# Minibinder design review: a bacterial HIT domain-containing protein

The target is a bacterial protein containing a HIT (histidine triad) domain.

Target sequence: MSDSIFTKIIKGEISAEKVYEDGLTIAFLTIQPVQPGHTLVVPKKQIDQLWDLPDEDYQALMATSKKVAKRIKDVLGVKRVGVKVIGDEVPHAHVHLIPFNSVAEFQQPPKAASSEELSGMAKKLAF

The starting design is a helical minibinder of 65 residues: GEERRKERKKIAYYLEELKLKIKNYPELVEEAEELMEEDPEEFLEMYAEGYVTPEGFAEWLRENR

The site on the target includes a hydrophobic patch formed by Ile5, Ile9, Ile14, Phe28 and Ile31, loop residues such as Ser15, Gln32, Glu89 and Val90, and a C-terminal stretch from Ala112 to Glu116. All structures and binding effects described here are computed, not measured.

## The side chains of helices 1 and 3

Step 1 makes Y13S and Y14M in binder helix 1. The starting design has no reliably modelled position on the target, so its contacts are unknown. The pair shifts predicted binding unfavorably. The variant cannot be placed either, though the loss of two aromatic rings may matter.

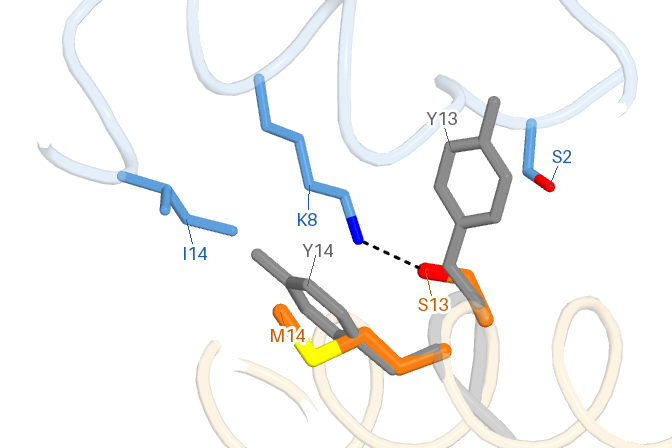
Y13S and Y14M near target Ser2, Lys8 and Ile14, with the old binder overlaid on the new pose, old side chains gray, new ones orange and target residues blue. Dashes in these pictures mark polar contacts in a single prediction; the text goes by what most predictions agree on, which may be fewer bonds.

Step 2 puts Y47L and A48G into helix 3. The pair is of interest because it impairs predicted binding. No dependable structure explains why, although glycine tends to destabilize helices.

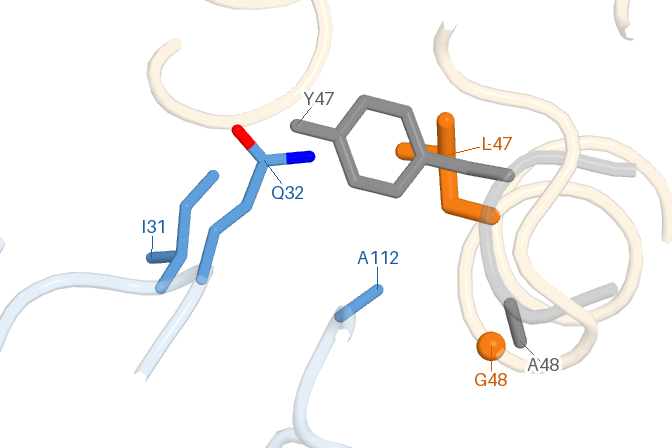
Y47L and A48G beside target Ile31, Gln32 and Ala112.

Step 3 enlarges two helix 1 side chains with Y13W and L20Y. Carrying them, the modelled complex appears less stable than with the starting design. Its geometry remains uncertain.

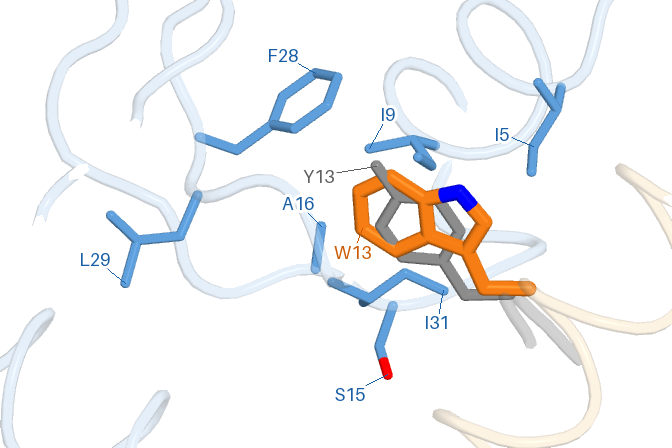
Y13W among target Ile5, Ile9, Phe28 and Ile31.

Step 4 combines A12S and Y13G: a worse binder, by prediction. Contacts are again unresolved, but losing the ring or loosening the helix could contribute.

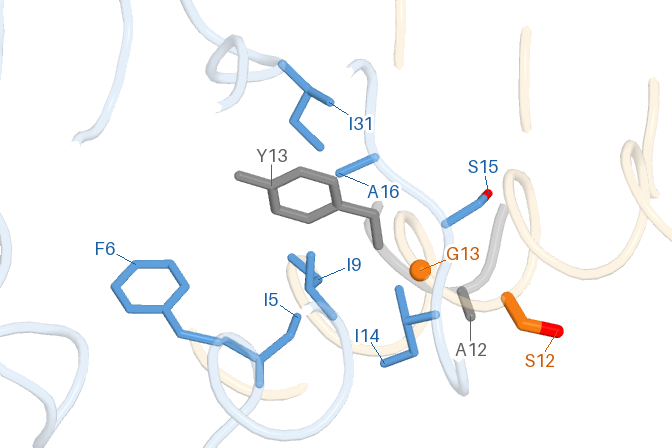
Y13G and A12S near target Ile5, Ile9, Ile14 and Ile31.

Step 5 adds a branched side chain with A12V and removes a positive charge with K21S. The computed change in binding is a decrease, with no trustworthy contacts to account for it.

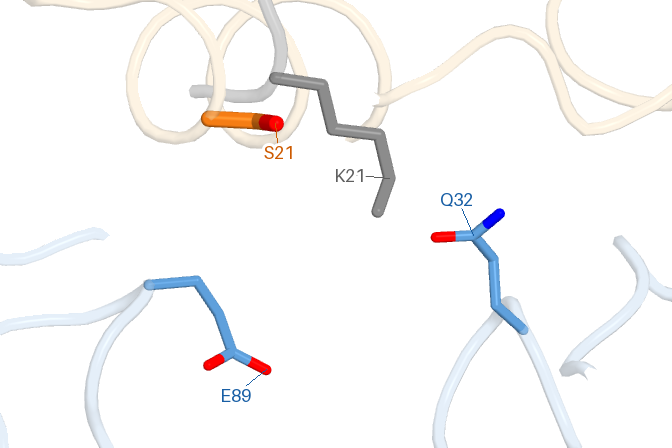
K21S near target Gln32 and Glu89.

Step 6 removes two negative charges through E16Y and E17Q. Following these substitutions, the binder is expected to bind more weakly, and still has no settled position. The starting design remains the best design so far.

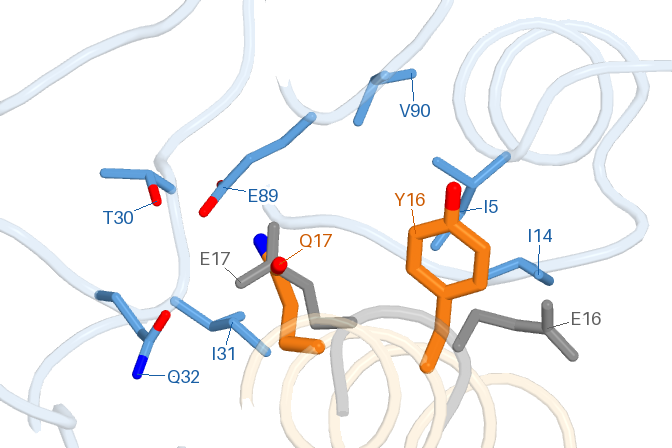
E16Y and E17Q with target Ile5, Ile14, Ile31 and Glu89.

Step 7 replaces two alanines with larger hydrophobic residues, A12M and A48L. Together they shift predicted binding favorably by a large margin, and both are carried forward. The binder now has a credible pose, in which its Leu48 rests against target Ala112, Ala113 and Ser114, while its Met12 only grazes target Ile14. This suggests that leucine anchors helix 3 to the C-terminal stretch, although the step does not separate the two substitutions.

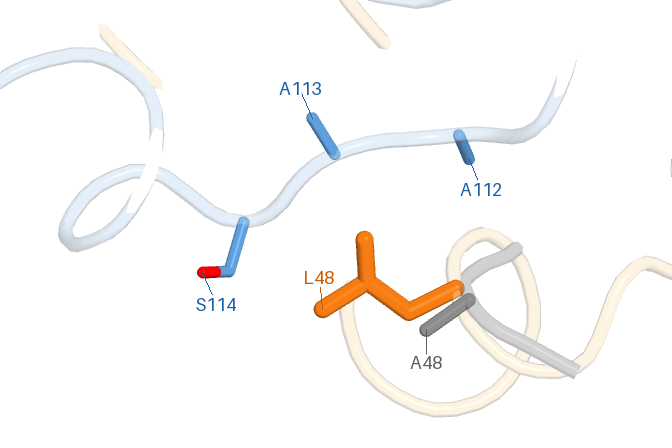
A48L beside target Ala112, Ala113 and Ser114.

## The hydrophobic patch and its polar rim

Step 8 makes K21E and L48Q. Binder Lys21 forms a salt bridge with target Glu89, and binder Leu48 covers target Ala112 through Ser114. The pair merits attention because it impairs predicted binding. The new Glu21 finds no lasting partner, and Gln48 keeps only target Ser114. Both the lost charge pair and the reduced nonpolar packing are plausible causes.

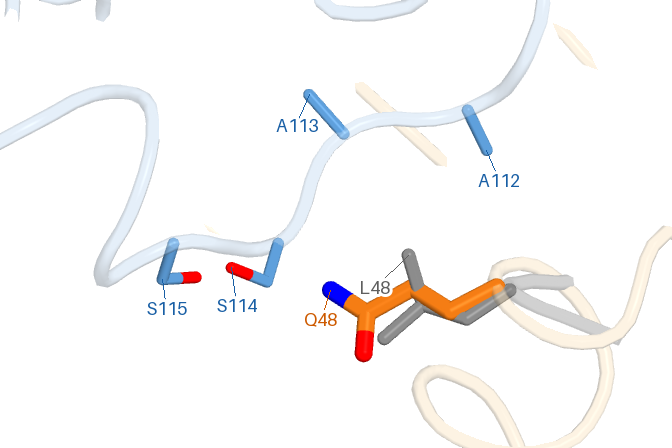
L48Q along target Ala112 through Ser115.

Step 9 makes E16A and Y47R. Binder Glu16 lies against target Ile5 and Ile14 and pairs with Lys8, while binder Tyr47 contacts target Ala112 and Gln32, hydrogen-bonding to the latter. With these substitutions, the modelled complex appears far less stable than with the best design so far. Ala16 retains only target Ile5. Arg47 stays on target Ala112 but trades Gln32 for hydrogen bonds to the backbone of Ile31 and Ala113. Elsewhere, binder Lys9 gains packing on target Ile14 and Ser15, but binder Tyr13 loses target Phe28 and binder Tyr14 loses its bond to target Ala113. The new contacts apparently cannot make up for this wider disturbance.

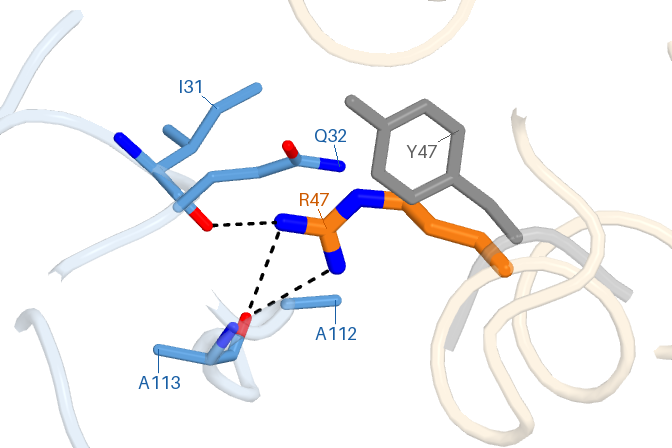
Y47R with target Ile31, Gln32, Ala112 and Ala113.

Step 10 swaps two rings for small hydroxyl side chains, Y13T and Y47S. Binder Tyr13 nestles among target Ile5, Ile9, Ile14, Ala16, Phe28 and Ile31, and binder Tyr47 spans target Gln32 and Ala112. The prediction: a much worse binder. Thr13 keeps only target Ile31 from that patch and bonds to the Ser15 backbone, while Ser47 scarcely reaches target Ala112. Binder Lys9 and Lys10 gain backbone hydrogen bonds to target Ser15, and binder Glu17 meets target Ile5, but these probably cannot replace the surface the rings bury.

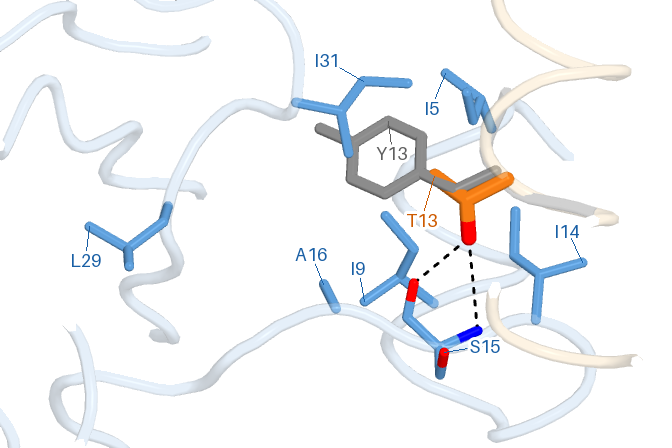
Y13T among target Ile5, Ile9, Ile14, Ser15 and Ile31.

Step 11 makes K9Q and Y14T. Binder Lys9 hydrogen-bonds to the backbone of target Gly12 and pairs backbone to backbone with Ser15. Binder Tyr14 leans on target Ile31 and bonds to the Ala113 backbone. The predicted change in binding is a large decrease, and the binder can no longer be placed reliably. Shorter side chains may fail to reach the two loops.

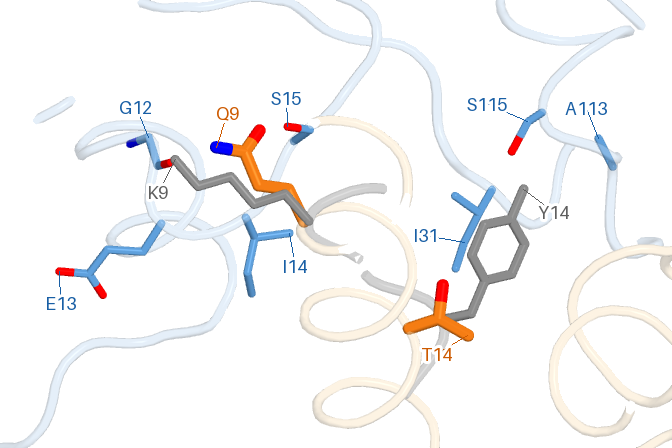
Y14T and K9Q, overlaid on the earlier design's pose, near target Gly12, Ser15, Ile31 and Ala113.

Step 12 makes K9W and Y13F, replacing the amine that bonds to target Gly12 and removing the hydroxyl from the ring in the hydrophobic patch. After these substitutions, the binder is predicted to bind far more weakly. No clear pose remains. Tryptophan may fit poorly against the loop, or the hydroxyl may matter, so phenylalanine cannot be assumed safe.

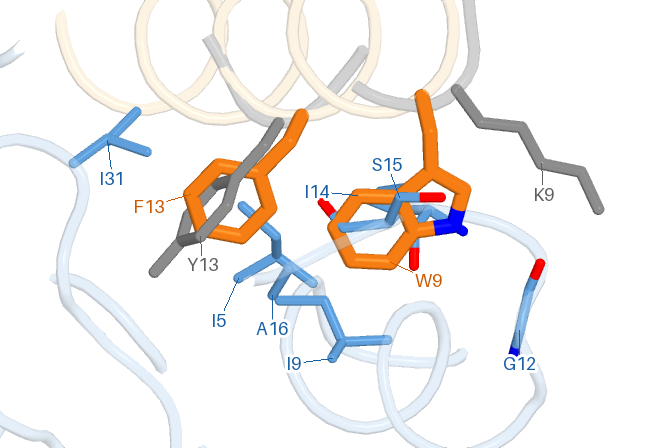
Y13F and K9W, overlaid on the earlier design's pose, near target Ile5, Ile9, Gly12 and Ile31.

## Around target Ile14 and Ala112

Step 13 makes M12A in helix 1 and V52N in a binder loop. The old residues only brush target Ile14 and Gln32, respectively. Placed in the best design so far, the pair shifts predicted binding favorably, and both are kept. Ala12 still grazes target Ile14, Asn52 lightly meets target Gln32 and Ala112, and binder Lys21 loses its salt bridge to target Glu89. These contacts do not explain the gain. Methionine does appear dispensable, which supports binder Leu48 as the main contributor in step 7.

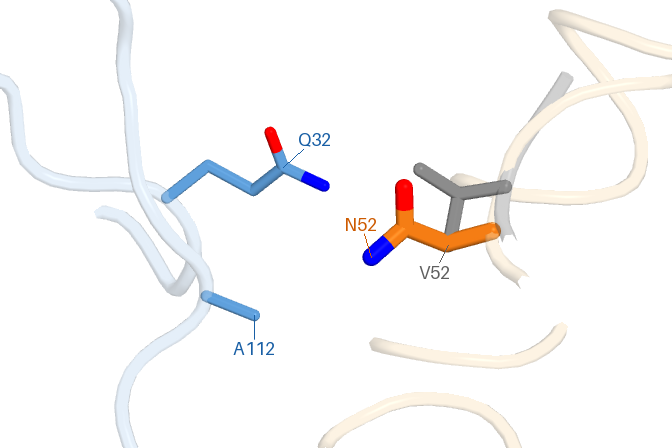
V52N near target Gln32 and Ala112.

Step 14 makes A12V and E16M. Binder Ala12 skims target Ile14, and binder Glu16 contacts target Ile5, Ile14 and Lys8. The pair is notable because it severely impairs predicted binding, and the pose becomes uncertain. Methionine cannot form the salt bridge, and valine suits helices less well than alanine, so either could be responsible.

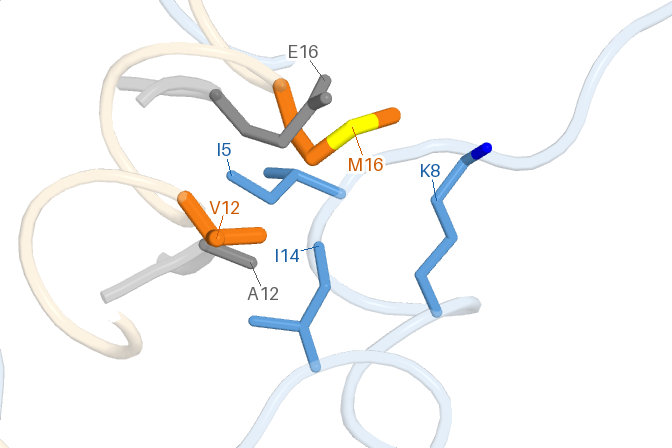
E16M and A12V with target Ile5, Lys8 and Ile14.

Step 15 makes A12M, at the edge of target Ile14, and L15Y, where the binder's leucine has no persistent target contact. Carrying both, the complex is modelled as less stable. Met12 now packs against target Ile14, and binder Tyr47 gains packing on target Gln32, while Tyr15 finds no partner. The contacts leave the decline unexplained.

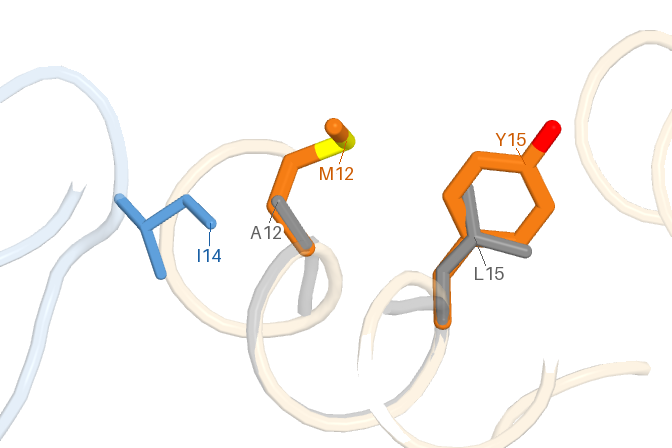
A12M and L15Y with target Ile14.

Step 16 introduces charges with Y14E and L48R. Binder Tyr14 links target Ile31 to the backbone of Ala113 and Ser115, and binder Leu48 sits on target Ala112 and Ser114. The computed result: a far worse binder. It has no dependable pose, perhaps because both holds on the C-terminal stretch change at once, and charged groups are costly to bury.

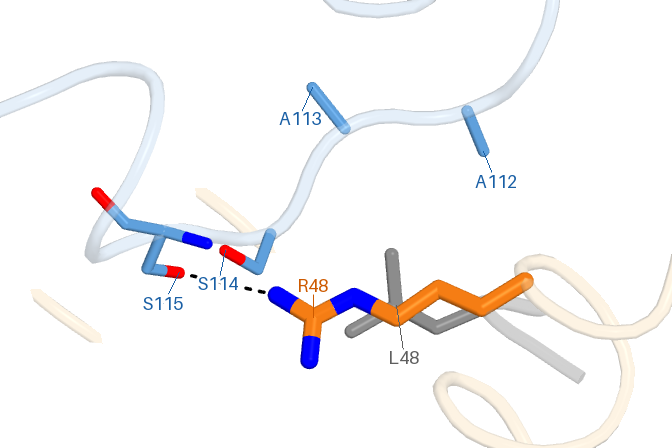
L48R along target Ala112 through Ser115.

## Helix 1 and the flanking target loops

Step 17 makes K10S and E17N. Binder Lys10 lightly touches target Ser15, while binder Glu17 lies on target Ile31, close to the like charge of Glu89. Predicted binding shows essentially no change, and neither substitution is kept. Ser10 brushes target Ser15 and Ser115, Asn17 stays on target Ile31, and binder Lys21 gains a hydrogen bond to target Gln32. Any relief of repulsion seems small, or is offset by losing the lysine.

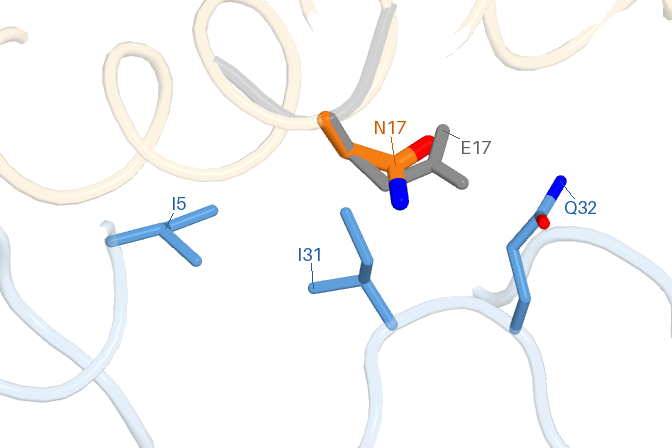
E17N near target Ile5, Ile31 and Gln32.

Step 18 makes E7R and E17M. Binder Glu7 has no regular target partner, and binder Glu17 still sits on target Ile31 near Glu89. Following these substitutions, the binder is predicted to bind more strongly, and both are carried forward. Arg7 forms a salt bridge with target Glu116, and Met17 spans target Ile5, Ile31 and Val90. Binder Leu20 also reaches target Val90, binder Tyr47 meets target Ile31, and binder Lys21 regains target Glu89. Methionine plausibly extends the hydrophobic contact while removing a repulsive charge, but its share cannot be separated from arginine's.

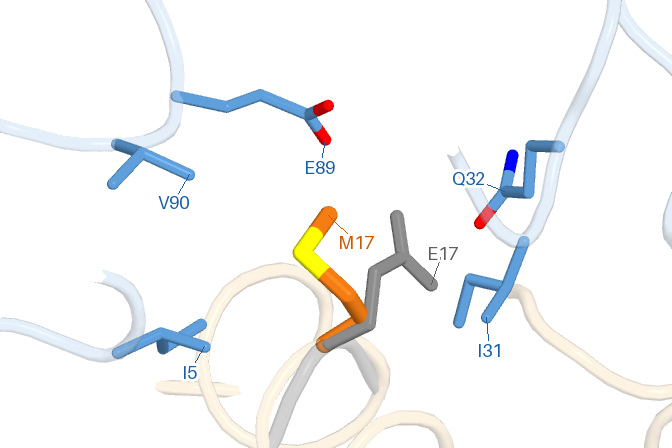
E17M among target Ile5, Ile31, Glu89 and Val90.

Step 19 makes K9I and M17I. Binder Lys9 bonds to target Gly12 and Ser15, and binder Met17 covers target Ile5, Ile31 and Val90. In the best design so far, this pair causes a large unfavorable shift in predicted binding. Ile9 keeps the backbone bond and packs against target Ser15, but loses Gly12. Ile17 falls short of target Val90, binder Lys21 loses target Glu89, and binder Tyr47 leaves target Ile31. Isoleucine probably lacks the hydrogen-bonding group useful at one position and the reach useful at the other.

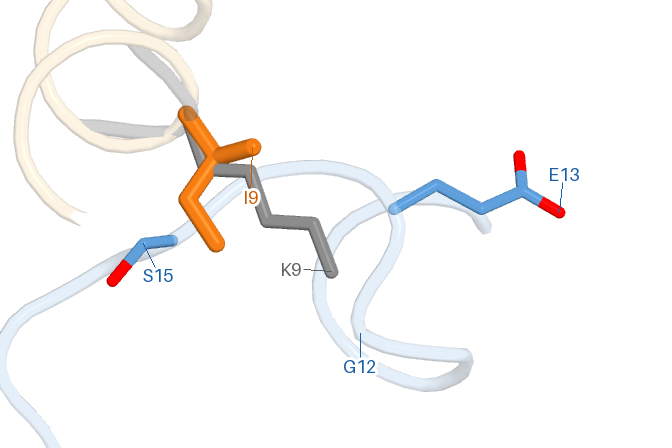
K9I beside target Gly12, Glu13 and Ser15.

## The interface as a whole

The best design overall comes from step 18: GEERRKRRKKIAYYLEMLKLKIKNYPELVEEAEELMEEDPEEFLEMYLEGYNTPEGFAEWLRENR

It differs from the start by E7R, E17M, A48L and V52N, and is predicted to bind far better, through a confidently modelled interface.

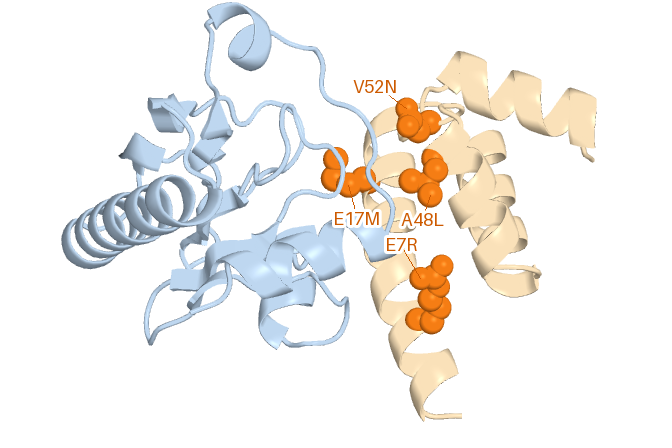
The final complex, with the target pale blue, the binder pale orange and side chains that differ from the start shown as orange spheres.

The predictions favor a hydrophobic center on binder helix 1, with Tyr13 in the target's isoleucine-rich patch and a long, flexible Met17 joining Leu20 on target Val90. They also favor a second hold on the target's C-terminal stretch, where binder Leu48 supplies nonpolar packing and binder Tyr14 and Tyr47 combine ring contacts with hydrogen bonds.

Around the rim, they favor binder Lys9 bonding to the backbone of target Gly12, along with complementary charges. Binder Arg7, Lys10, Glu16 and Lys21 pair with target Glu116, Glu17, Lys8 and Glu89, respectively, though the pairs made by binder Lys10 and Lys21 look less essential. Alanine is enough at binder position 12.

Because the substitutions come in pairs, these preferences are inferences. On the binder, the predictions argue against replacing the three interface tyrosines, Lys9 or Glu16, against glycine or polar residues at position 48, and against accepting extra peripheral hydrogen bonds at the cost of central packing.